The target is a BTB domain-containing protein from Rhabditomorpha, possibly just one domain of it: MCEFASTSTLRQFEVVLGGGSLFVNAHWMAELSPYFNRICFDQNFTEAREGCVHIKDVDYADVVAMLEYICPDANYLRQKRIGDTNLAALIHCSHRFQIPSLQRELYQYLENELPSEDCKLKPETLADAIAEALNAHFSPKFIAHMYKKFGEHGLDKMQEALKNMPNPLAETILSEARKYMPVITQEPISSTYHWNDFSRRMFF

The starting design is a 64-residue minibinder: MTVKELYLERLNRLKDAKKFYEDLADAAAAAGDKELEKAAIFMAVQYSRMIRHHKEAYEEYLKQ

Predicted starting complex, target first:
């Protein structure tokens, strides 16, 4: 059970998710998030009067990952890092909950840390993160860093990581990322790929 | 209801929600509604991630 699953002196605002309840510091969340500022403190909102919000469209695991990253660690013993366990969750939550400081940290990570050869992200992590960044309307410059890292895994790993995505999105992501595959390992482009490139660009 | 039965019930609800949004995306595409199609696609992606996390949580429970 994570530290946010129980109420505490400072964490009394309830976020009710499909996977259970999480309790947050309303003032801390409101400082970071215009969304939480409104639902915690704007008395025109039922959530502020009741001390809770019900959210059906966000995964419990994603909210936990966000809270662990953005909330204070009492002794700074935890090293807060972006990686396989939280990248997609942080991108999603930064958009869904309007957290500009988190978005800036994500942009810094995508520009400065993700391109490093020391950064070893799983193909599944990159596929999810790219989809979330597209949904969040991240600047194409930053998404391109993820496409490059994804393409470096090769065609077989990319296809496996995309197998459960809706076809239009999977085709768009694959078409962009394969531009960054090593030339020797790339398969020849066939006539069947030209319409995918055009459709991908127009669709997303 | 057993833990396994509760797990399977929620798993099925998540799969149904994913299917609903996939079908909505197809219908929006056929109607030419690109904004609804995109929104439905990203909702389907969210339910895919929820399904994976639900399976992982149950697998972790079984190790206890």
């Amino acid at each position: 059970m994570c530290e946010f699953a129980s109420t505490s002196t400072l964490r009394q605002f309830e976020v009710v998710l499909g996977g259970g309840s999480l309790f947050v510091n309303a003032h801390w969340m409101a400082e970071l998030s215009p969304y939480f500022n409104r639902i915690c403190f704007d008395q025109n909102f039922t959530e502020a009067r009741e001390g809770c919000v019900h959210i059906k469209d966000v995964d419990y695991a994603d909210v936990v990952a966000m809270l662990e990253y953005i909330c204070p660690d009492a002794n700074y013993l935890r090293q807060k890092r972006i990686g396989d366990t939280n990248l997609a969750a942080l991108i999603h939550c930064s958009h869904r909950f309007q957290i500009p400081s988190l978005q800036r940290e994500l942009y810094q990570y995508l520009e400065n840390e993700l391109p490093s050869e020391d950064c070893k992200l799983k193909p599944e992590t990159l596929a999810d993160a790219i989809a979330e960044a597209l949904n969040a309307h991240f600047s194409p410059k930053f998404i391109a860093h993820m496409y490059k890292k994804f393409g470096e895994h090769g065609l077989d790993k990319m296809q496996e990581a995309l197998k459960n995505m809706p076809n239009p999105l999977a085709e768009t992501i694959l078409s962009e990322a394969r531009k960054y595959m090593p030339v020797i390992t790339q398969e020849p482009i066939s006539s069947t790929y030209h319409w995918n490139d055009f459709s991908r660009r127009m669709f997303f | 209801m057993t833990v396994k039965e509760l797990y399977l019930e929620r798993l099925n609800r998540l799969k149904d929600a994913k299917k609903f949004y996939e079908d909505l995306a197809d219908a929006a595409a056929a109607a030419g509604d690109k904004e609804l199609e995109k929104a439905a696609i990203f909702m389907a992606v969210q339910y895919s991630r929820m399904i994976r996390h639900h399976k992982e949580a149950y697998e972790e429970y079984l190790k206890q």

The binder meets the target mainly through its second helix. One part of the target's site is acidic, with Asp57, Asp59, Asp62, Asp128 and Glu132, while another is largely nonpolar, with Leu134, Pro166, Pro168 and Leu169. Structures and outcomes alike are computed rather than measured, each effect coming from a comparison of modelled interfaces. Every variant is made from, and judged against, the best design so far, called the parent sequence.

## Position 42

What does F42W, a larger aromatic ring in helix 2, do? Predicted affinity decreases sharply. The binder's Phe42 rests against Leu134, Asn135, Leu169 and Phe204 of the target, whereas the tryptophan variant cannot be placed reliably. The indole may be too bulky for a spot that accommodates a phenyl ring.

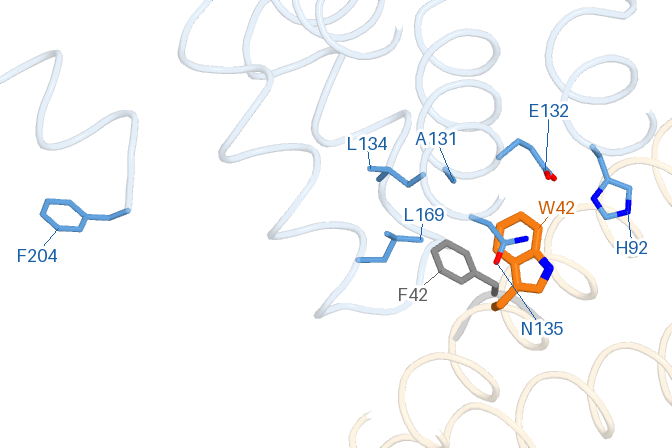
F42W among target residues including Leu134, Asn135 and Leu169, with the old side chain gray, the new one orange and the target blue. In every panel, a dashed line is a polar contact in that particular model; the text counts only contacts that most of the models share.

## Positions 10 and 49

How does R10P+R49E, with a substitution in each helix, fare? It underperforms badly in silico, and its position on the target becomes uncertain. The binder's Arg49 forms salt bridges with target Asp62, Asp128 and Glu132, which would probably repel a glutamate. Binder Arg10 only grazes the target, but proline can disrupt a helix, so either substitution could be responsible.

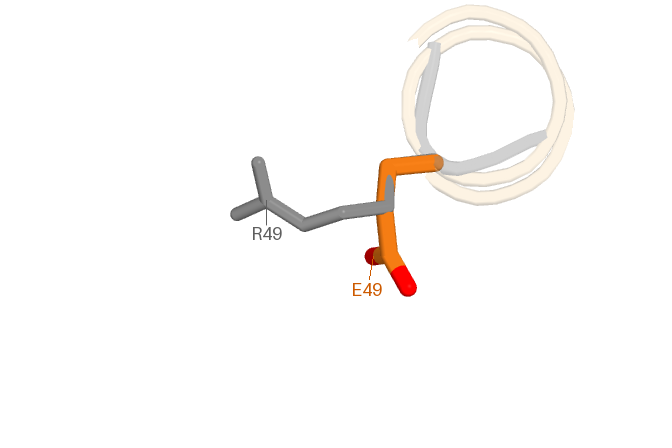
R49E, with the parent binder overlaid on the variant's pose.

## Position 48

What happens when S48R lengthens a small side chain in helix 2? Predicted affinity increases, and this variant becomes the parent sequence. Serine hardly reaches the target's Asn164. Arginine forms a salt bridge with target Asp128, hydrogen bonds to the backbone of Ala161 and Lys163, and lies against Met165. The added reach plausibly explains the gain, which comes despite lost packing on the target's Phe203 and Phe204.

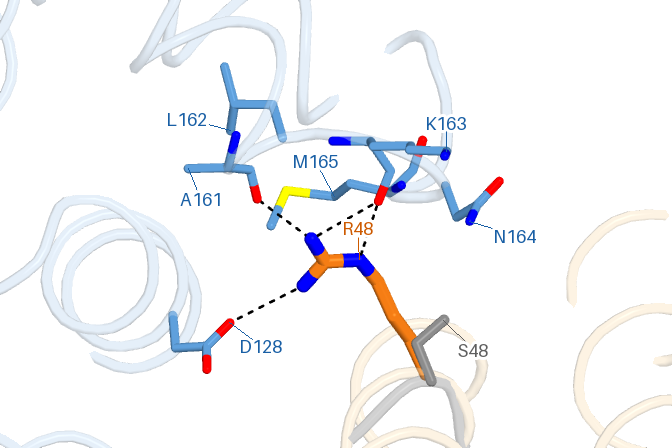
S48R with target Asp128 and the stretch from Ala161 to Met165.

## Position 18

Does K18T, in helix 1, make a difference? Computed binding goes down steeply. The binder's Lys18 hydrogen bonds to the backbone of target Asn164, while the shorter threonine keeps no lasting contact. Binder Arg48 also shifts away from target Asp128 and Ala161, and binder Gln46 loses its hydrogen bond to target His92. Lysine may therefore help seat the whole binder.

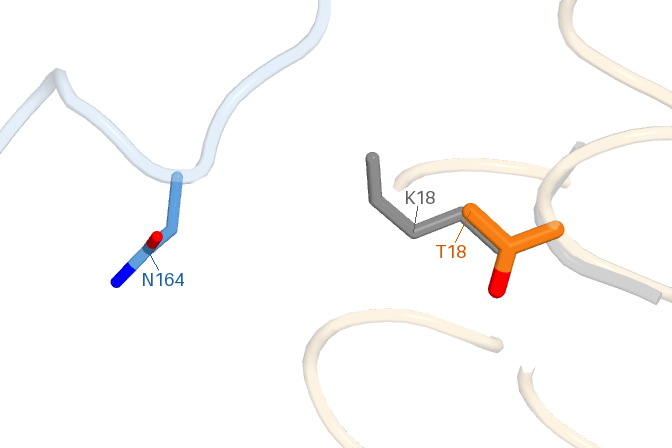
K18T beside the target's Asn164.

## Position 39

What comes of adding a negative charge to helix 2 with A39E? Predicted affinity is essentially unchanged, so the parent sequence stays. Neither alanine nor glutamate makes steady contact with the target, which suggests that even this helix has room for variation away from the interface.

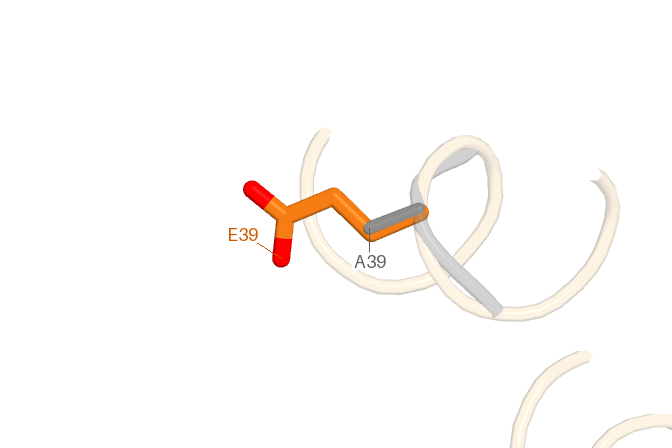
A close-up of A39E.

## Position 53

How does helix 2 take H53Y, an exchange of one ring for another? The variant is expected to be a much weaker binder. His53 on the binder hydrogen bonds to target Asp59 and touches Ala61. Tyrosine packs against those residues but hydrogen bonds to target Asp62 instead. Meanwhile, binder Met43 leaves target Asp57, and binder Gln46 loses its hydrogen bonds, so the longer ring may push the helix out of position.

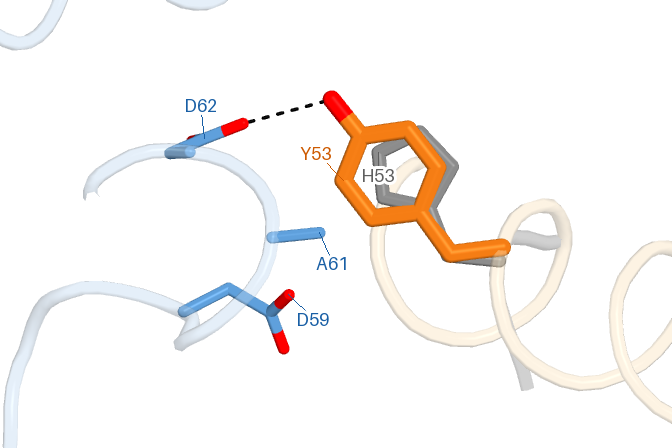
H53Y with the target's Asp59, Ala61 and Asp62.

## Position 22

What if E22M replaces a charge in helix 1 with a nonpolar chain? Computed binding holds about level. The binder's Glu22 only brushes target Asn164, and methionine settles against target Pro166. That new contact apparently adds little, and the substitution is not kept.

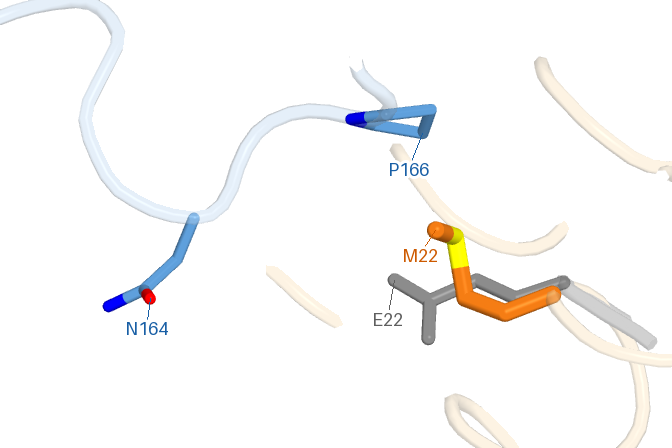
E22M near target Asn164 and Pro166.

## Position 22 again

And what of E22D, which keeps the charge on a shorter chain? Predicted affinity again stays about the same. Aspartate skims the target's Pro166, and binder Arg48 picks up packing on target Asn164 with no evident benefit. Position 22 seems to lie on a tolerant edge of the interface.

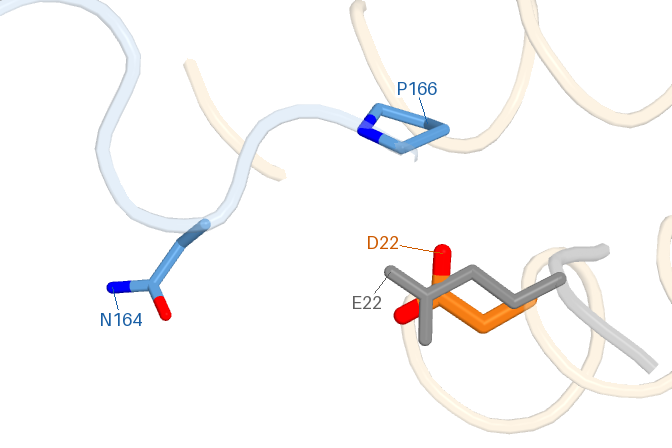
E22D near target Asn164 and Pro166.

## Positions 43 and 45

What is the effect of placing tyrosines in helix 2 with M43Y+V45Y? Predicted affinity decreases greatly. In the parent sequence, Met43 leans on target Asp57 and Val45 on target Pro166, but the variant has no trustworthy bound arrangement. A large ring in place of the compact valine could crowd the interface, although the substitutions are not tested separately.

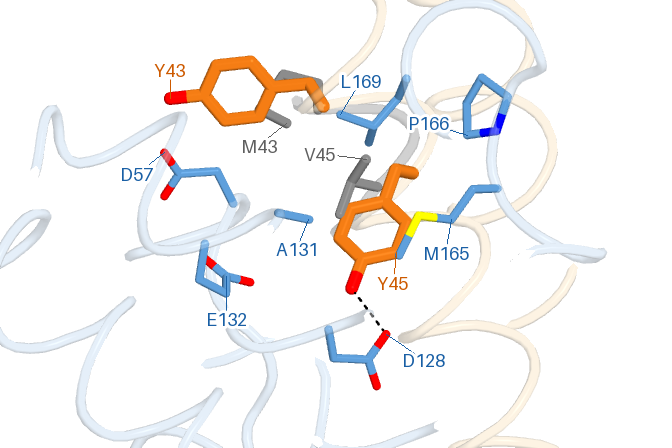
M43Y+V45Y among target residues including Asp57, Pro166 and Leu169.

## Position 30

Does a positive charge in helix 1, from A30K, change anything? The variant performs much like the parent sequence in silico and is set aside. Neither side chain holds a contact with the target, so the lysine is presumably too far from the acidic patch to matter.

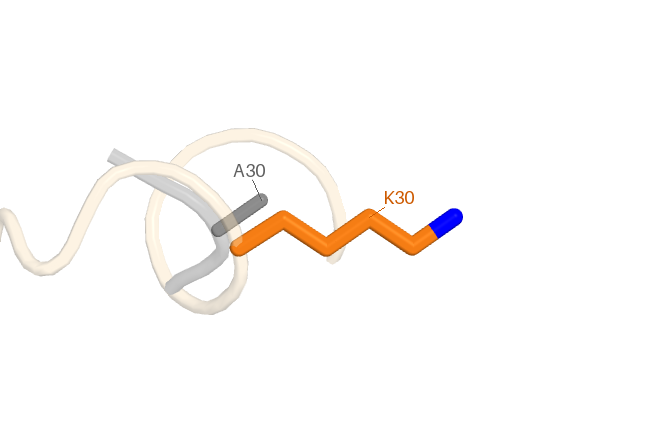
A close-up of A30K.

## Position 48 again

What follows when R48M removes the charge but keeps a long side chain? Computed binding hardly moves, and Arg48 stays in the binder. Methionine gives up the salt bridge and backbone hydrogen bonds, yet packs against target Asn164 and Met165. Since both long residues reach Met165, their likely advantage over serine is filling this space, with charge being optional.

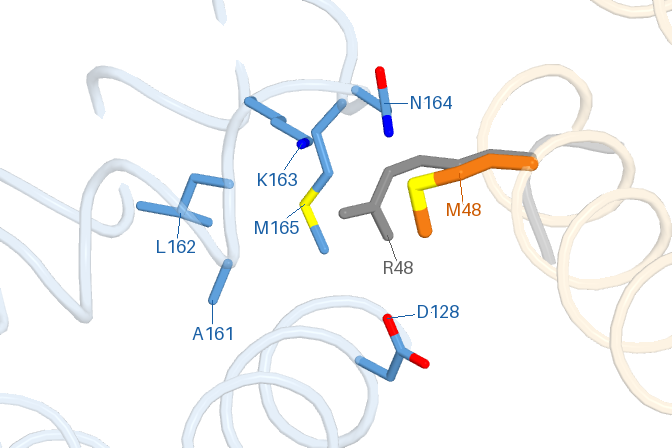
R48M with target Asp128 and the stretch from Ala161 to Met165.

## Positions 42 and 49

How does F42L+R49A, which trims side chains in helix 2, compare? It is expected to be a far weaker binder, and no dependable placement emerges. Alanine cannot reproduce the salt bridges of binder Arg49, and leucine offers less surface than Phe42 to target Leu134, Asn135 and Leu169. Either loss, or both, could account for the result.

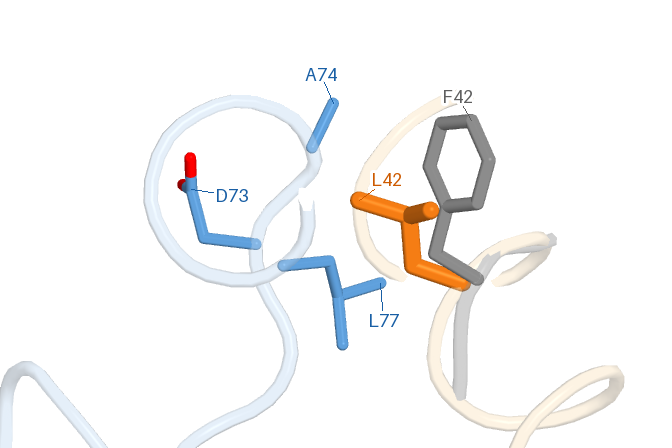
F42L with target Asp73, Ala74 and Leu77, the parent binder overlaid on the variant's pose.

## Positions 41 and 46

Where does I41F+Q46L, also in helix 2, leave the design? Computed binding goes down a long way. The binder's Ile41 nestles against target Pro166, Pro168 and Leu169, whereas phenylalanine retains only Pro166. Leucine cannot make the hydrogen bonds from binder Gln46 to target His92 and Glu132, and binder Arg49 loses its salt bridge to target Asp128. This variant alone cannot show which change matters.

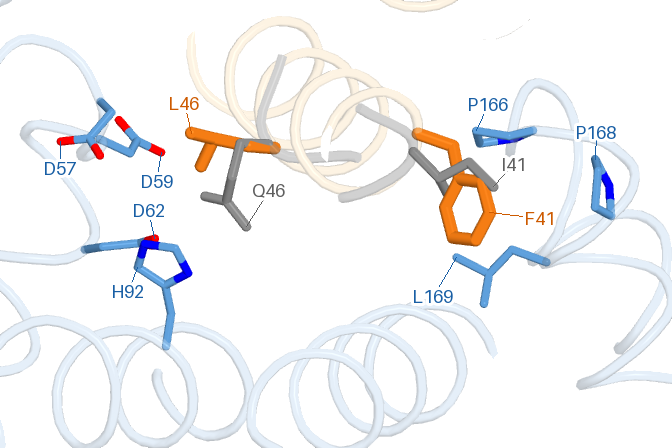
I41F+Q46L among target residues including His92, Pro166, Pro168 and Leu169.

## Positions 43 and 46

What about the same leucine with a different partner, in M43A+Q46L? This variant outperforms the parent sequence in silico and replaces it. Binder Ala43 makes no steady contact, and Leu46 takes over from Met43 in packing against target Asp57. The hydrogen bonds of binder Gln46 are gone, as is the salt bridge from Arg49 to target Asp128, so these appear dispensable here.

The comparison casts suspicion on I41F in the previous variant, though alanine may instead be making room for leucine. Neither substitution can take the credit alone, and the contacts do not fully explain the gain.

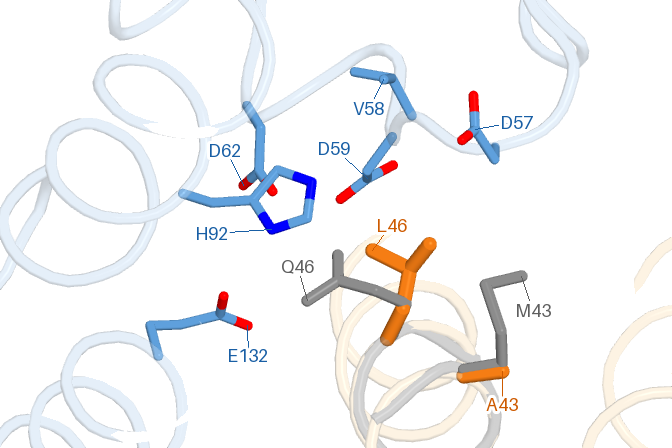
M43A+Q46L among target residues including Asp57, His92 and Glu132.

## Position 25

Does adding a hydroxyl to helix 1 with A25S matter? Predicted affinity stays roughly where it is, and the parent sequence is retained. Neither alanine nor serine engages the target consistently, which fits the lack of effect.

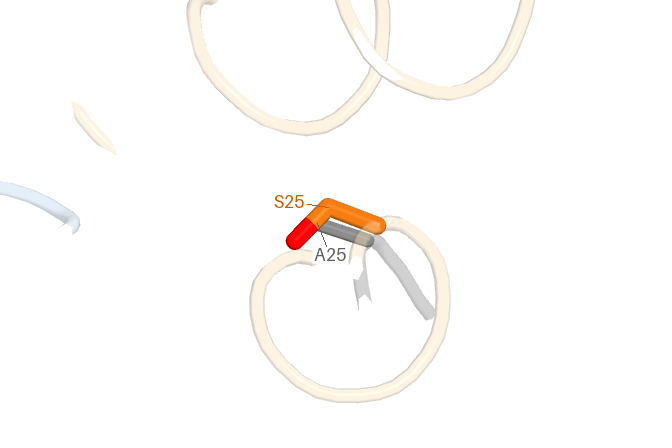
A close-up of A25S.

## Position 42 again

How does F42M, a flexible chain in place of a ring, perform? It underperforms in silico and is not carried forward. Methionine keeps contact with target Asn135 but loses Leu134 and Leu169, and binder Arg49 stops packing on target Glu132. Together with the tryptophan and leucine variants, this suggests that the patch suits phenylalanine's size and shape, beyond simple hydrophobicity.

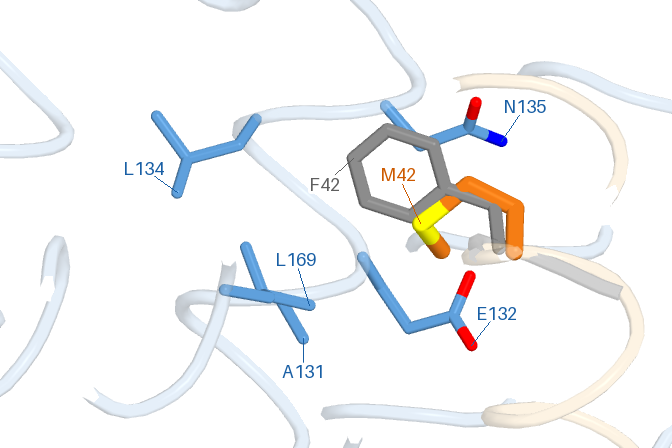
F42M among target residues including Leu134, Asn135 and Leu169.

## Positions 39 and 56

What results from A39E+E56Q, which moves a negative charge along helix 2? There is no appreciable change in computed binding, and neither substitution is kept. Both binder positions lack steady target contacts before and after, in line with the result for A39E alone.

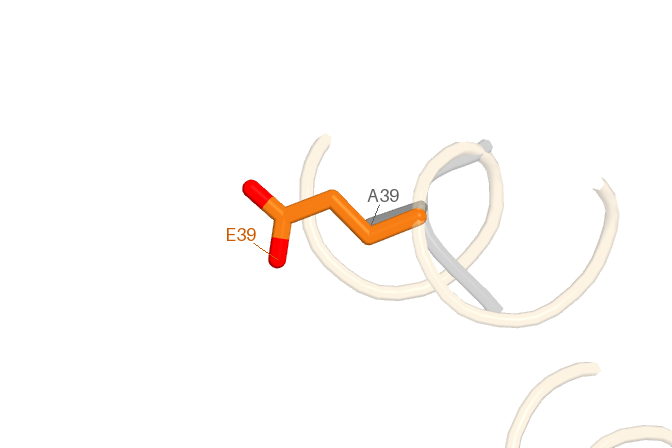
A close-up of A39E from the A39E+E56Q variant.

## Positions 27 and 52

How does the design respond to A27R+R52K, with a substitution in each helix? It is expected to bind about as well as the parent sequence, which stays. Binder position 27 has no lasting target contact either way, and Lys52 preserves the salt bridge that Arg52 makes with target Asp128. Either positive side chain seems to serve.

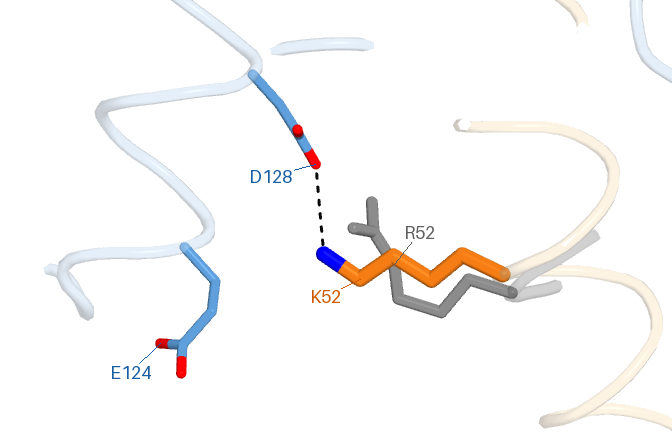
R52K with the target's Glu124 and Asp128.

## What the predictions favor

The best design carries M43A+Q46L+S48R and is predicted to bind far more strongly than the starting design: MTVKELYLERLNRLKDAKKFYEDLADAAAAAGDKELEKAAIFAAVLYRRMIRHHKEAYEEYLKQ

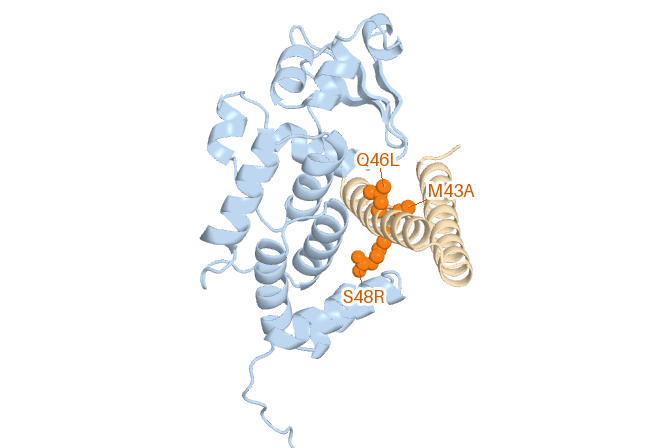
The final complex, with the target pale blue, the binder pale orange and the side chains that differ from the start as orange spheres.

The confidently modelled interface rests mainly on helix 2. Against the target's nonpolar patch, the predictions favor closely fitting hydrophobic side chains: binder Ile41 on Pro166, Pro168 and Leu169, binder Phe42 on Leu134 and Leu169, and binder Val45 on Pro166. Binder position 48 does best with a long side chain, arginine or methionine, that reaches target Met165.

Toward the acidic patch, they favor positive charge, with binder Arg49 pairing with target Asp62 and Glu132, and arginine or lysine at binder position 52 pairing with target Asp128. The target loop from Asp57 to Asp59 is covered by binder Met50, which is never varied, and Leu46, which is favored together with Ala43. Hydrogen bonds from binder His53 to target Asp59 and from binder Lys18 to the backbone of target Asn164 appear worth preserving.

Binder positions 22, 25, 27, 30, 39 and 56 tolerate the substitutions tried without gaining from them. The predictions argue against replacing Phe42, shortening Lys18 to threonine or enlarging His53 to tyrosine. With less certainty, because these substitutions come in pairs, they also disfavor aromatic rings at binder positions 41, 43 and 45, proline within helix 1, and removing or reversing the charge of Arg49.